The starting design is a 67-residue minibinder aimed at a TIR domain-containing protein from Actinomycetes. It meets the target through two helices and the stretch of chain leading into the first. All structures and binding effects described here come from computation rather than measurement.

Target sequence: MEQPAEASIFLSWCHGDLAAKEALLSHLHLGTLAGVRIAWWEDSHLLLGADWRRQILARLAACDYGLLLLSPGFFASRFILDEELPRLLGPDADKVLPVMLKRVPLDGSRDLHGLDTRQIFTGSGGRCFTETRGAGRERFALDLTTAIRHRVLSDAA

Starting design: MKVEIVESEKEEATIEVEFEGNIRRYPVPKKYSLTALVGYFYDVLNEEEMKEFEKVALELYRKLKEQ

A model of the two together, with the target as the first chain:
Amino acid sequence: MEQPAEASIFLSWCHGDLAAKEALLSHLHLGTLAGVRIAWWEDSHLLLGADWRRQILARLAACDYGLLLLSPGFFASRFILDEELPRLLGPDADKVLPVMLKRVPLDGSRDLHGLDTRQIFTGSGGRCFTETRGAGRERFALDLTTAIRHRVLSDAA
Amino acid sequence: MKVEIVESEKEEATIEVEFEGNIRRYPVPKKYSLTALVGYFYDVLNEEEMKEFEKVALELYRKLKEQ
């Protein structure tokens, strides 16, 4: 009997994308994946004390993956670009799981901070999450869950 | 800097920020995580204001979760 592969995930999303993020996560079920055990970082894990910044940065450094919910707002968020992304994708870290939450042009017209050289998750027909509806949203989330599982199992091998 | 929740509705709160005699109000969703709250103010405050906001950010976050 194989032991499950364990992975901790930090969720990176732009404050302006709250509704889309909530809609995606309502369909995303990472707790029941065969062969993997996903530990999801939440604000409820903040320890008592005044140094919240140190705690957030420590989680970014310690997580196995950053799940990036990409959008135009994501690439305009100064906190994400200055503090979160460099600790997930840079000279010392390459642990991103990029997801097209909202449409972002991939034609070279904007700086994607290295993400343009990575496989970015999209749904059927290349759709971003907000271009899906109804059962298509469930399919997007299911396919995303499968992709995350494959990445975690591949890295464990 | 002084921060206060001055209006609280079902899904959104209005945050009043007073700094050096200036008062401004910011609508924020109650469901913001700490990082989302910080990210929002990181974008709307200047460097001096943000330095002071960081000192009260956790307290504000906890108050928002009590709403």

Ahead of helix 1, the binder's Pro29, Lys31 and Tyr32 lie against target Leu18. Lys31 also forms a salt bridge with target Glu22, and Tyr32 rests on target His15 and hydrogen bonds to its backbone.

Helix 1 runs across a largely aromatic surface. Binder Leu34, Thr35, Ala36, Val38, Tyr40 and Tyr42 between them cover target Trp13, His15, Leu46, Trp52, Ile56, Arg78 and Phe79. Both chains have an aspartate at position 43. The binder's Asp43 hydrogen bonds to target His15 and the Arg78 backbone, while the target's Asp43 hydrogen bonds to binder Tyr61 and the Leu34 backbone. On helix 2, binder Glu54 and Ala57 sit against target Trp52, and Glu54 pairs with target Arg53.

Mutations always refer to the binder, and each mutant is built on the running best, initially the starting design.

## Mutant 1

Computed against the running best, Pro29Gly+Tyr42Ser+Leu58Val+Arg62Tyr is strongly negative for binding. The mutant cannot be placed reliably on the target, so only its old contacts are known. Pro29, on strand 3, touches target Leu18, and Tyr42 covers target Arg78 and Phe79. Glycine and serine offer much less surface, which may explain the loss. Leu58 and Arg62 on helix 2 only graze the target, though their replacement could also contribute.

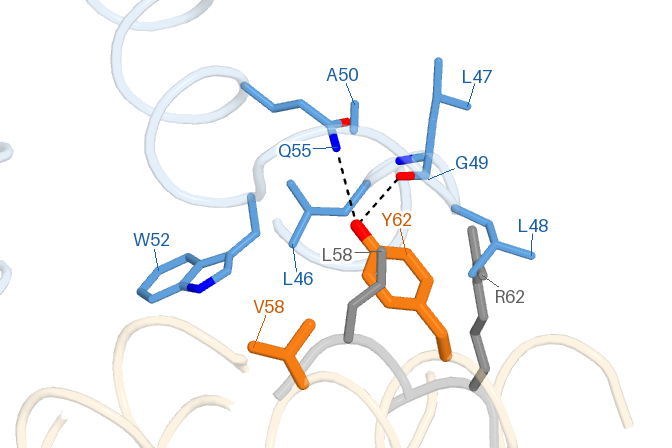
Arg62Tyr and Leu58Val near target Leu48, Gly49 and Trp52, with old side chains in gray, new ones in orange and target residues in blue. Throughout, dashed lines are the polar contacts of just the one model drawn; some don't hold up in repeat predictions, and the text doesn't count them.

## Mutant 2

In simulations of the complex, the Asp43Asn+Glu54Asp variant binds about as favorably as the running best. Asn43 gives up the hydrogen bond to target His15, keeps one to the Arg78 backbone and adds one to the Ala76 backbone. The shorter Asp54 retains glutamate's contacts with target Trp52 and Arg53, while binder Lys31 slips off target Leu18. This looks like an even exchange, and the running best stays.

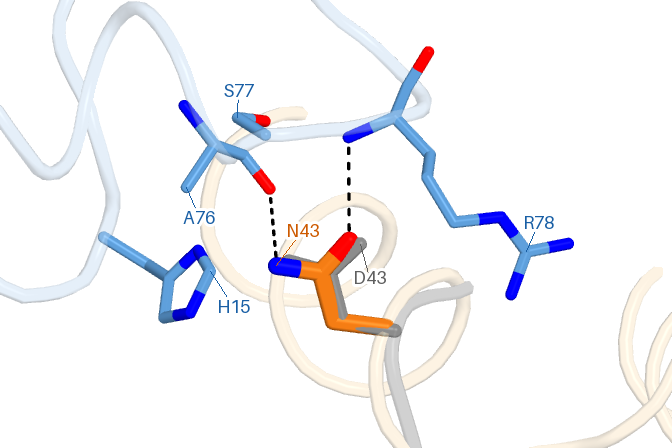
Asp43Asn beside target His15, Ala76 and Arg78.

## Mutant 3

Judged against the running best, Leu34Lys+Ala36Phe+Gly39Tyr+Ala57Arg confers greatly diminished predicted binding. No dependable model of the complex emerges. Lysine puts a charge where Leu34 meets target Leu46 and Trp52, and the other mutations add bulk where small residues face target Trp13, His15, Phe79 and Trp52. Burying a charge and crowding the interface are both plausible causes.

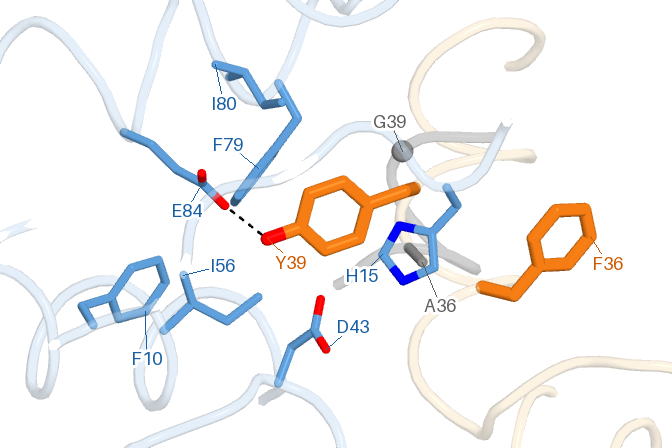
Gly39Tyr and Ala36Phe near target His15, Phe79 and Ile80.

## Mutant 4

Modelled binding by the Gly39Arg+Glu54Ile variant trails that of the running best. Its position on the target is uncertain. Gly39 makes only glancing contact with target His15 and Phe79, and arginine needs far more room. Isoleucine cannot reproduce the salt bridge from Glu54 to target Arg53. Either mutation could be responsible.

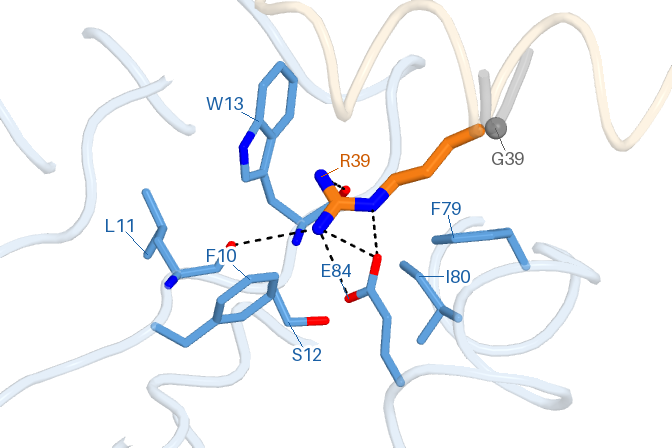
Gly39Arg near target Trp13, Phe79 and Glu84.

## Mutant 5

With Tyr32Gly+Tyr42Phe in place, binding is predicted to be much weaker than for the running best. The binding mode is unresolved. Glycine removes the whole ring that lies against target His15 and Leu18, whereas Phe42 drops only a hydroxyl from the residue covering target Arg78 and Phe79. Position 32 is the likelier cause on chemical grounds, but the pair does not separate them.

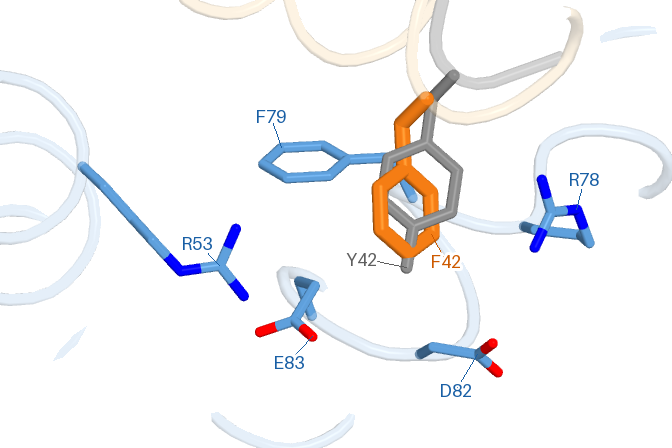
Tyr42Phe beside target Arg78, Phe79 and Asp82.

## Mutant 6

Ala57Leu computes as essentially flat for binding relative to the running best. Leucine touches target Trp52 just as alanine does. Meanwhile, binder Leu34 loses contact with that tryptophan and Lys31 leaves target Leu18. The larger side chain appears to fit without adding anything overall, and it is not kept.

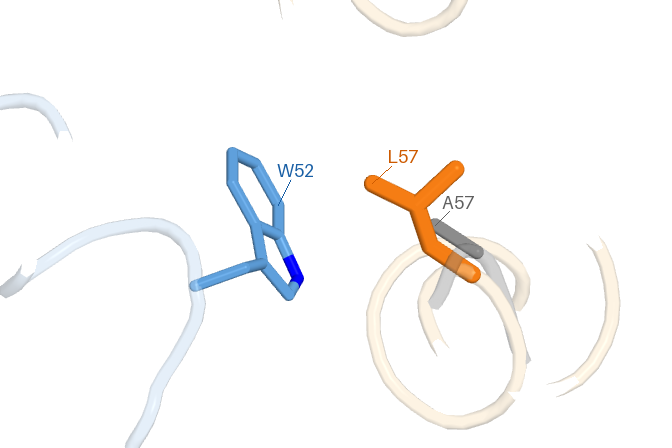
Ala57Leu against target Trp52.

## Mutant 7

In simulations, the Thr35Leu variant binds about as well as the running best. Threonine, early in helix 1, touches target Ile56, and leucine extends that contact to Phe10 and Phe79. A nonpolar side chain suits these neighbors, yet the wider contact brings no clear predicted gain. The running best is unchanged.

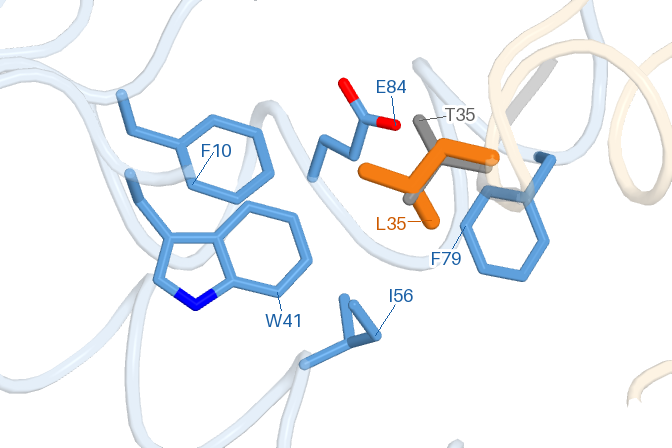
Thr35Leu among target Phe10, Ile56 and Phe79.

## Mutant 8

Relative to the running best, Pro29Ser+Tyr32Leu+Leu34Gln+Ala36Leu is expected to diminish binding sharply. The mutant has no trustworthy placement. It alters two residues that touch target Leu18, removes the tyrosine hydroxyl near His15, puts a polar amide beside Leu46 and Trp52, and enlarges the alanine facing Trp13. With so much of one patch disturbed, no single cause stands out.

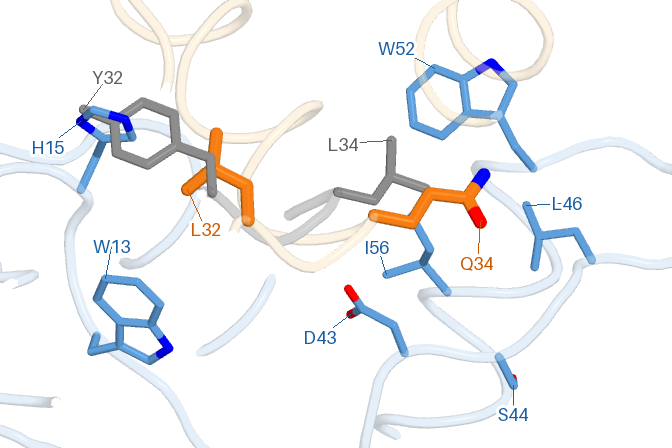
Leu34Gln and Tyr32Leu near target His15, Leu46 and Trp52.

## Mutant 9

Predicted binding by the Tyr40Phe+Arg62Lys variant resembles that of the running best. Phe40 keeps the contact with target His15, suggesting that the hydroxyl matters little. Arg62 only brushes target Leu48 and Gly49, and Lys62 makes no lasting contact. Neither mutation is carried forward.

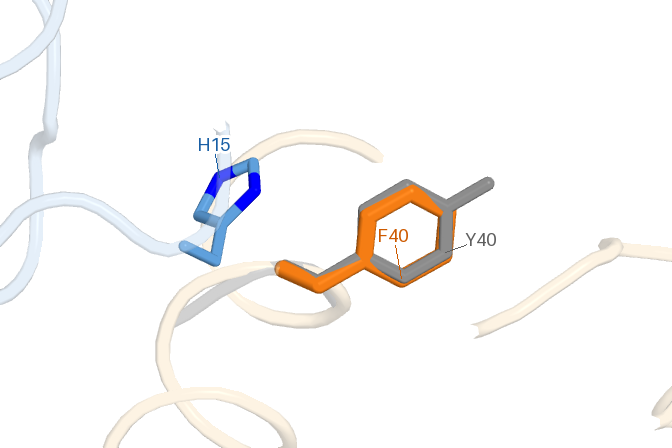
Tyr40Phe against target His15.

## Mutant 10

With Leu34Glu+Tyr42Phe in place, computed binding is far weaker than for the running best. The complex does not settle into a credible arrangement. Glutamate would bring a negative charge between target Leu46 and Trp52 and close to the target's Asp43. As in mutants 3 and 8, a polar residue at position 34 accompanies a large loss. However, Tyr42Phe also appears in mutant 5 and cannot be cleared.

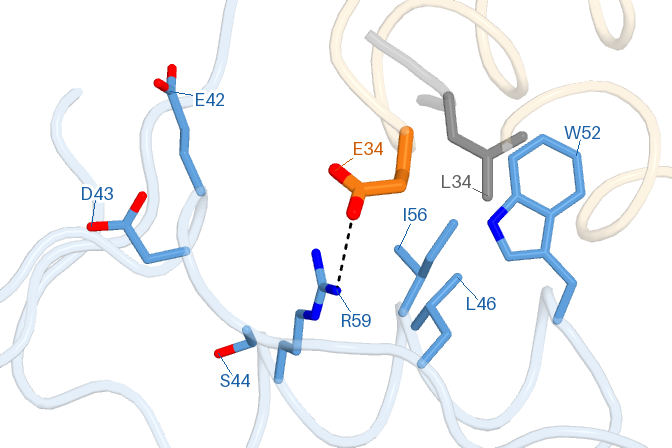
Leu34Glu near target Asp43, Leu46 and Trp52.

## Mutant 11

Computed against the running best, Lys31Met+Tyr32Thr is negative for binding. Where this mutant sits is unclear. Methionine cannot form the salt bridge to target Glu22, and threonine is probably too short to span target His15 and Leu18 as tyrosine does. The result fits a role for this loop in holding the binder in place.

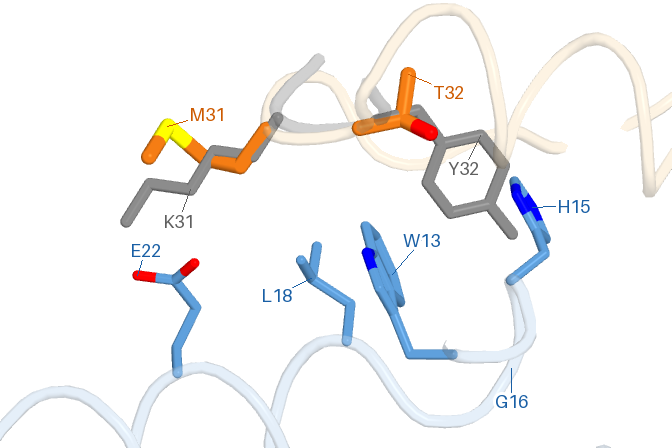
Tyr32Thr and Lys31Met near target His15, Leu18 and Glu22.

## Mutant 12

In simulations, the Lys31Val+Asp43Ala variant binds much less favorably than the running best. No reliable bound structure is obtained. Valine removes the charge facing target Glu22, and alanine removes the group that hydrogen bonds to target His15 and the Arg78 backbone. Since asparagine is tolerated in mutant 2, binder position 43 may need hydrogen bonding more than charge.

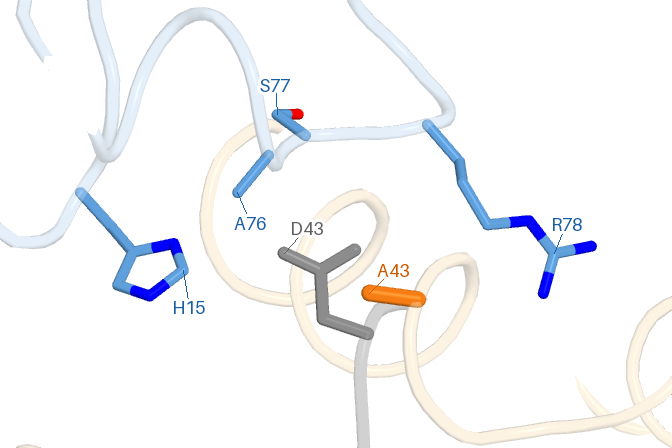
Asp43Ala beside target His15, Ala76 and Arg78.

## Mutant 13

Judged against the running best, Leu34Phe+Tyr40Lys confers improved predicted binding. Phe34 keeps the backbone hydrogen bond to the target's Asp43 and the contacts with Leu46 and Trp52, and it now also presses against target Asp43 and Ile56. Lys40 touches target His15, as tyrosine does. Fuller occupation of the nonpolar pocket is a reasonable explanation, although the lysine may contribute. This mutant becomes the running best.

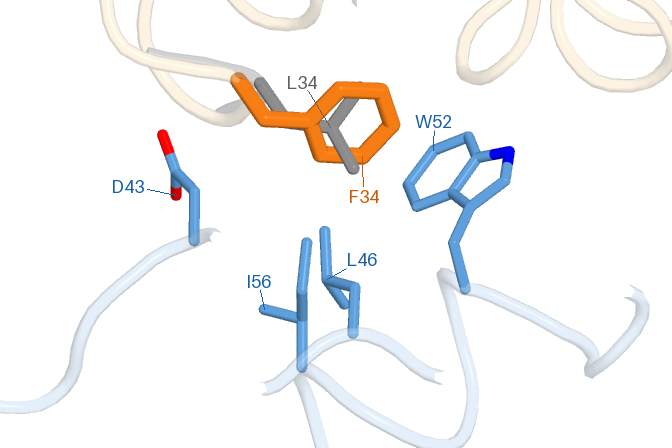
Leu34Phe among target Asp43, Leu46, Trp52 and Ile56.

## Mutant 14

Modelled binding by the Lys31Arg+Lys40Trp variant falls short of the running best. Arg31 retains the contact with target Leu18 and the salt bridge to Glu22, and Trp40 still touches target His15. The contacts do not explain the decline, and both lysines stay.

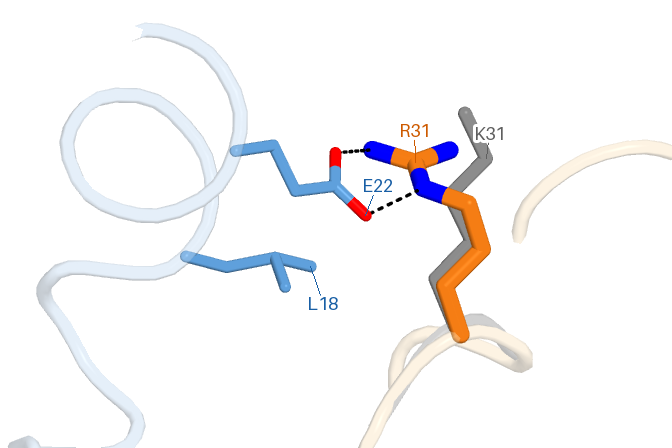
Lys31Arg beside target Leu18 and Glu22.

## Mutant 15

With Ser33Asp in place, binding is predicted to be stronger than for the running best. Ser33, in the loop just before helix 1, only skims target Trp13 and Asp43. Aspartate lies against Trp13 and hydrogen bonds to it. The gain comes despite a like charge near the target's Asp43 and the loss of the salt bridge from binder Lys31 to target Glu22. The new hydrogen bond may outweigh these costs, and aspartate is also well suited to capping the start of a helix. Ser33Asp joins the running best.

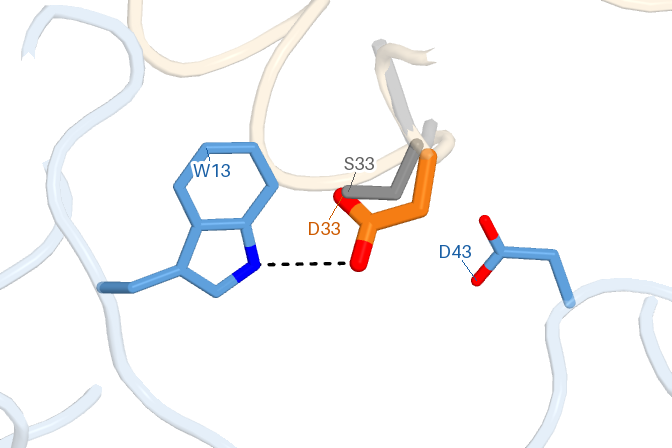
Ser33Asp beside target Trp13 and Asp43.

## Mutant 16

The computed effect of Tyr32Met+Glu54Trp is strongly negative for binding compared with the running best. Met32 still touches target His15, but loses tyrosine's hydrogen bonds to it and the contact with Leu18. Trp54 spreads across target Trp52, Arg53, Ile56 and Phe79, giving up the salt bridge to Arg53 and the backbone hydrogen bond to Trp52. Binder Ala57 and Arg62 lose their contacts with target Trp52 and Leu48, while Tyr42 gains a hydrogen bond to target Asp82. The added nonpolar contact apparently cannot make up for what is lost.

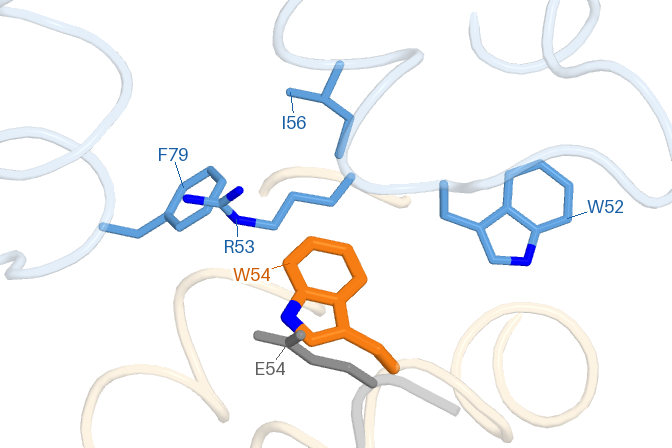
Glu54Trp among target Trp52, Arg53, Ile56 and Phe79.

## Mutant 17

In simulations, the Asp33Glu+Phe34Tyr variant binds far less favorably than the running best. Glu33 loses the hydrogen bond to target Trp13 and gains a salt bridge to Lys21, while staying near the target's Asp43. Tyr34 keeps phenylalanine's contacts and adds a hydrogen bond to target Trp52. Binder Lys31 pairs with target Glu22 again, but binder Asp43 loses a salt bridge that it makes to target Arg78 in the running best. The contacts do not readily account for so large a drop. Glutamate may be a poorer helix cap, or the hydroxyl may be costly to bury.

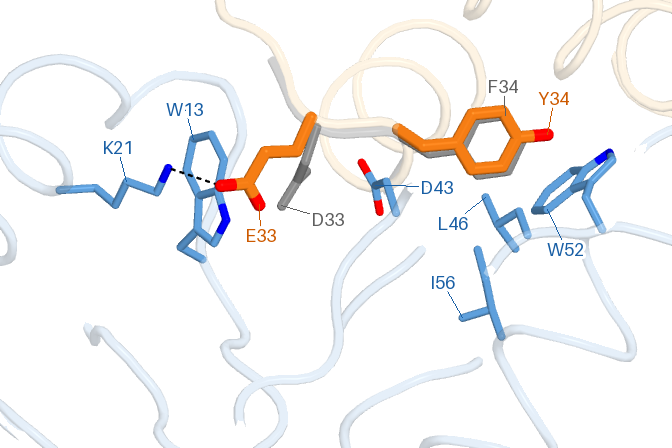
Phe34Tyr and Asp33Glu near target Trp13, Lys21, Asp43 and Trp52.

## Mutant 18

Against the running best, Thr35Leu+Gly39Lys+Asp43Asn+Asn46Thr confers greatly improved predicted binding. Where glycine hardly meets the target, Lys39 runs along His15, Phe79 and Ile80, hydrogen bonds to the Trp13 backbone and forms a salt bridge with Glu84. Leu35 trades contact with target Trp41 for Phe10 and Phe79 while keeping Ile56. Asn43 bonds to the target backbone at Ala76 and Arg78, giving up the His15 hydrogen bond and Arg78 salt bridge. Position 46, in a loop, has no lasting contact before or after.

Elsewhere, binder Tyr42 gains a hydrogen bond to target Asp82. Binder Lys31 leaves target Leu18, Tyr32 keeps only its bond to the His15 backbone, and Asp33 loses its bond to Trp13.

Thr35Leu alone and Asp43Asn with Glu54Asp are both neutral on the starting design, which makes Lys39 the likeliest source of the gain. It is never tested alone, however, and the mutations may act together. This mutant becomes the running best.

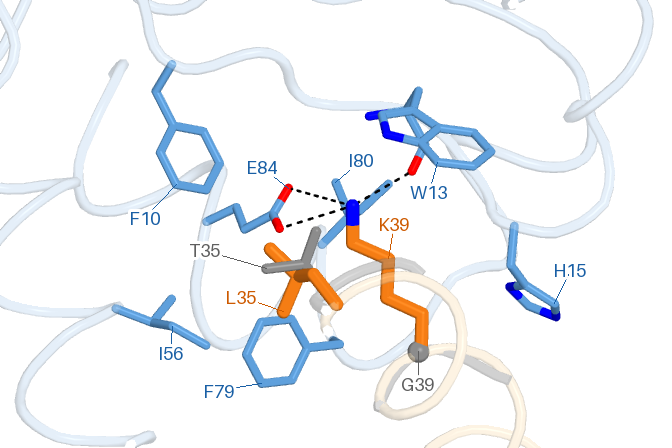
Thr35Leu and Gly39Lys among target Phe10, Trp13, His15, Phe79 and Glu84.

## Final design and what the target favors

Mutant 18 is the overall best, with a confidently modelled interface and far better predicted binding than the start. It carries Ser33Asp+Leu34Phe+Thr35Leu+Gly39Lys+Tyr40Lys+Asp43Asn+Asn46Thr.

Final design: MKVEIVESEKEEATIEVEFEGNIRRYPVPKKYDFLALVKKFYNVLTEEEMKEFEKVALELYRKLKEQ

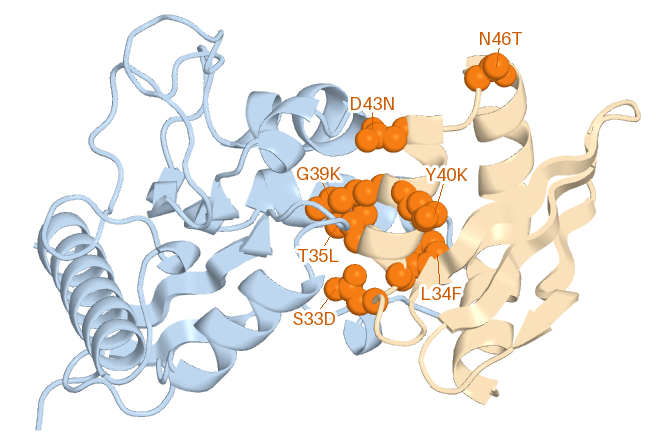
The whole final complex, with the target in pale blue, the binder in pale orange and the side chains that differ from the start as orange spheres.

The predictions favor a nonpolar center on helix 1. Binder Phe34 fills the pocket formed by target Leu46, Trp52 and Ile56, with Leu35 and Val38 extending the contact to Phe79 and a small Ala36 facing Trp13 and His15. At position 39 they favor lysine, whose chain can lie along nonpolar residues while its tip reaches target Glu84. The mutants with arginine or tyrosine there fare worse, though both carry other mutations.

Around that center, the predictions favor Tyr32 against target His15 and Leu18, aspartate at 33, Tyr42 over target Arg78 and Phe79, a hydrogen-bonding side chain at 43, and an acid at 54 to pair with target Arg53. Positions 40 and 57 accept some variation.

The changes to avoid are polar or charged side chains at 34, bulk at 36, replacement of either Tyr32 or Tyr42, and loss of the polar groups at 43 and 54. These warnings rest on mutants with several mutations, so each is an inference. Extra contacts alone, as at positions 35 and 54, do not guarantee better predicted binding.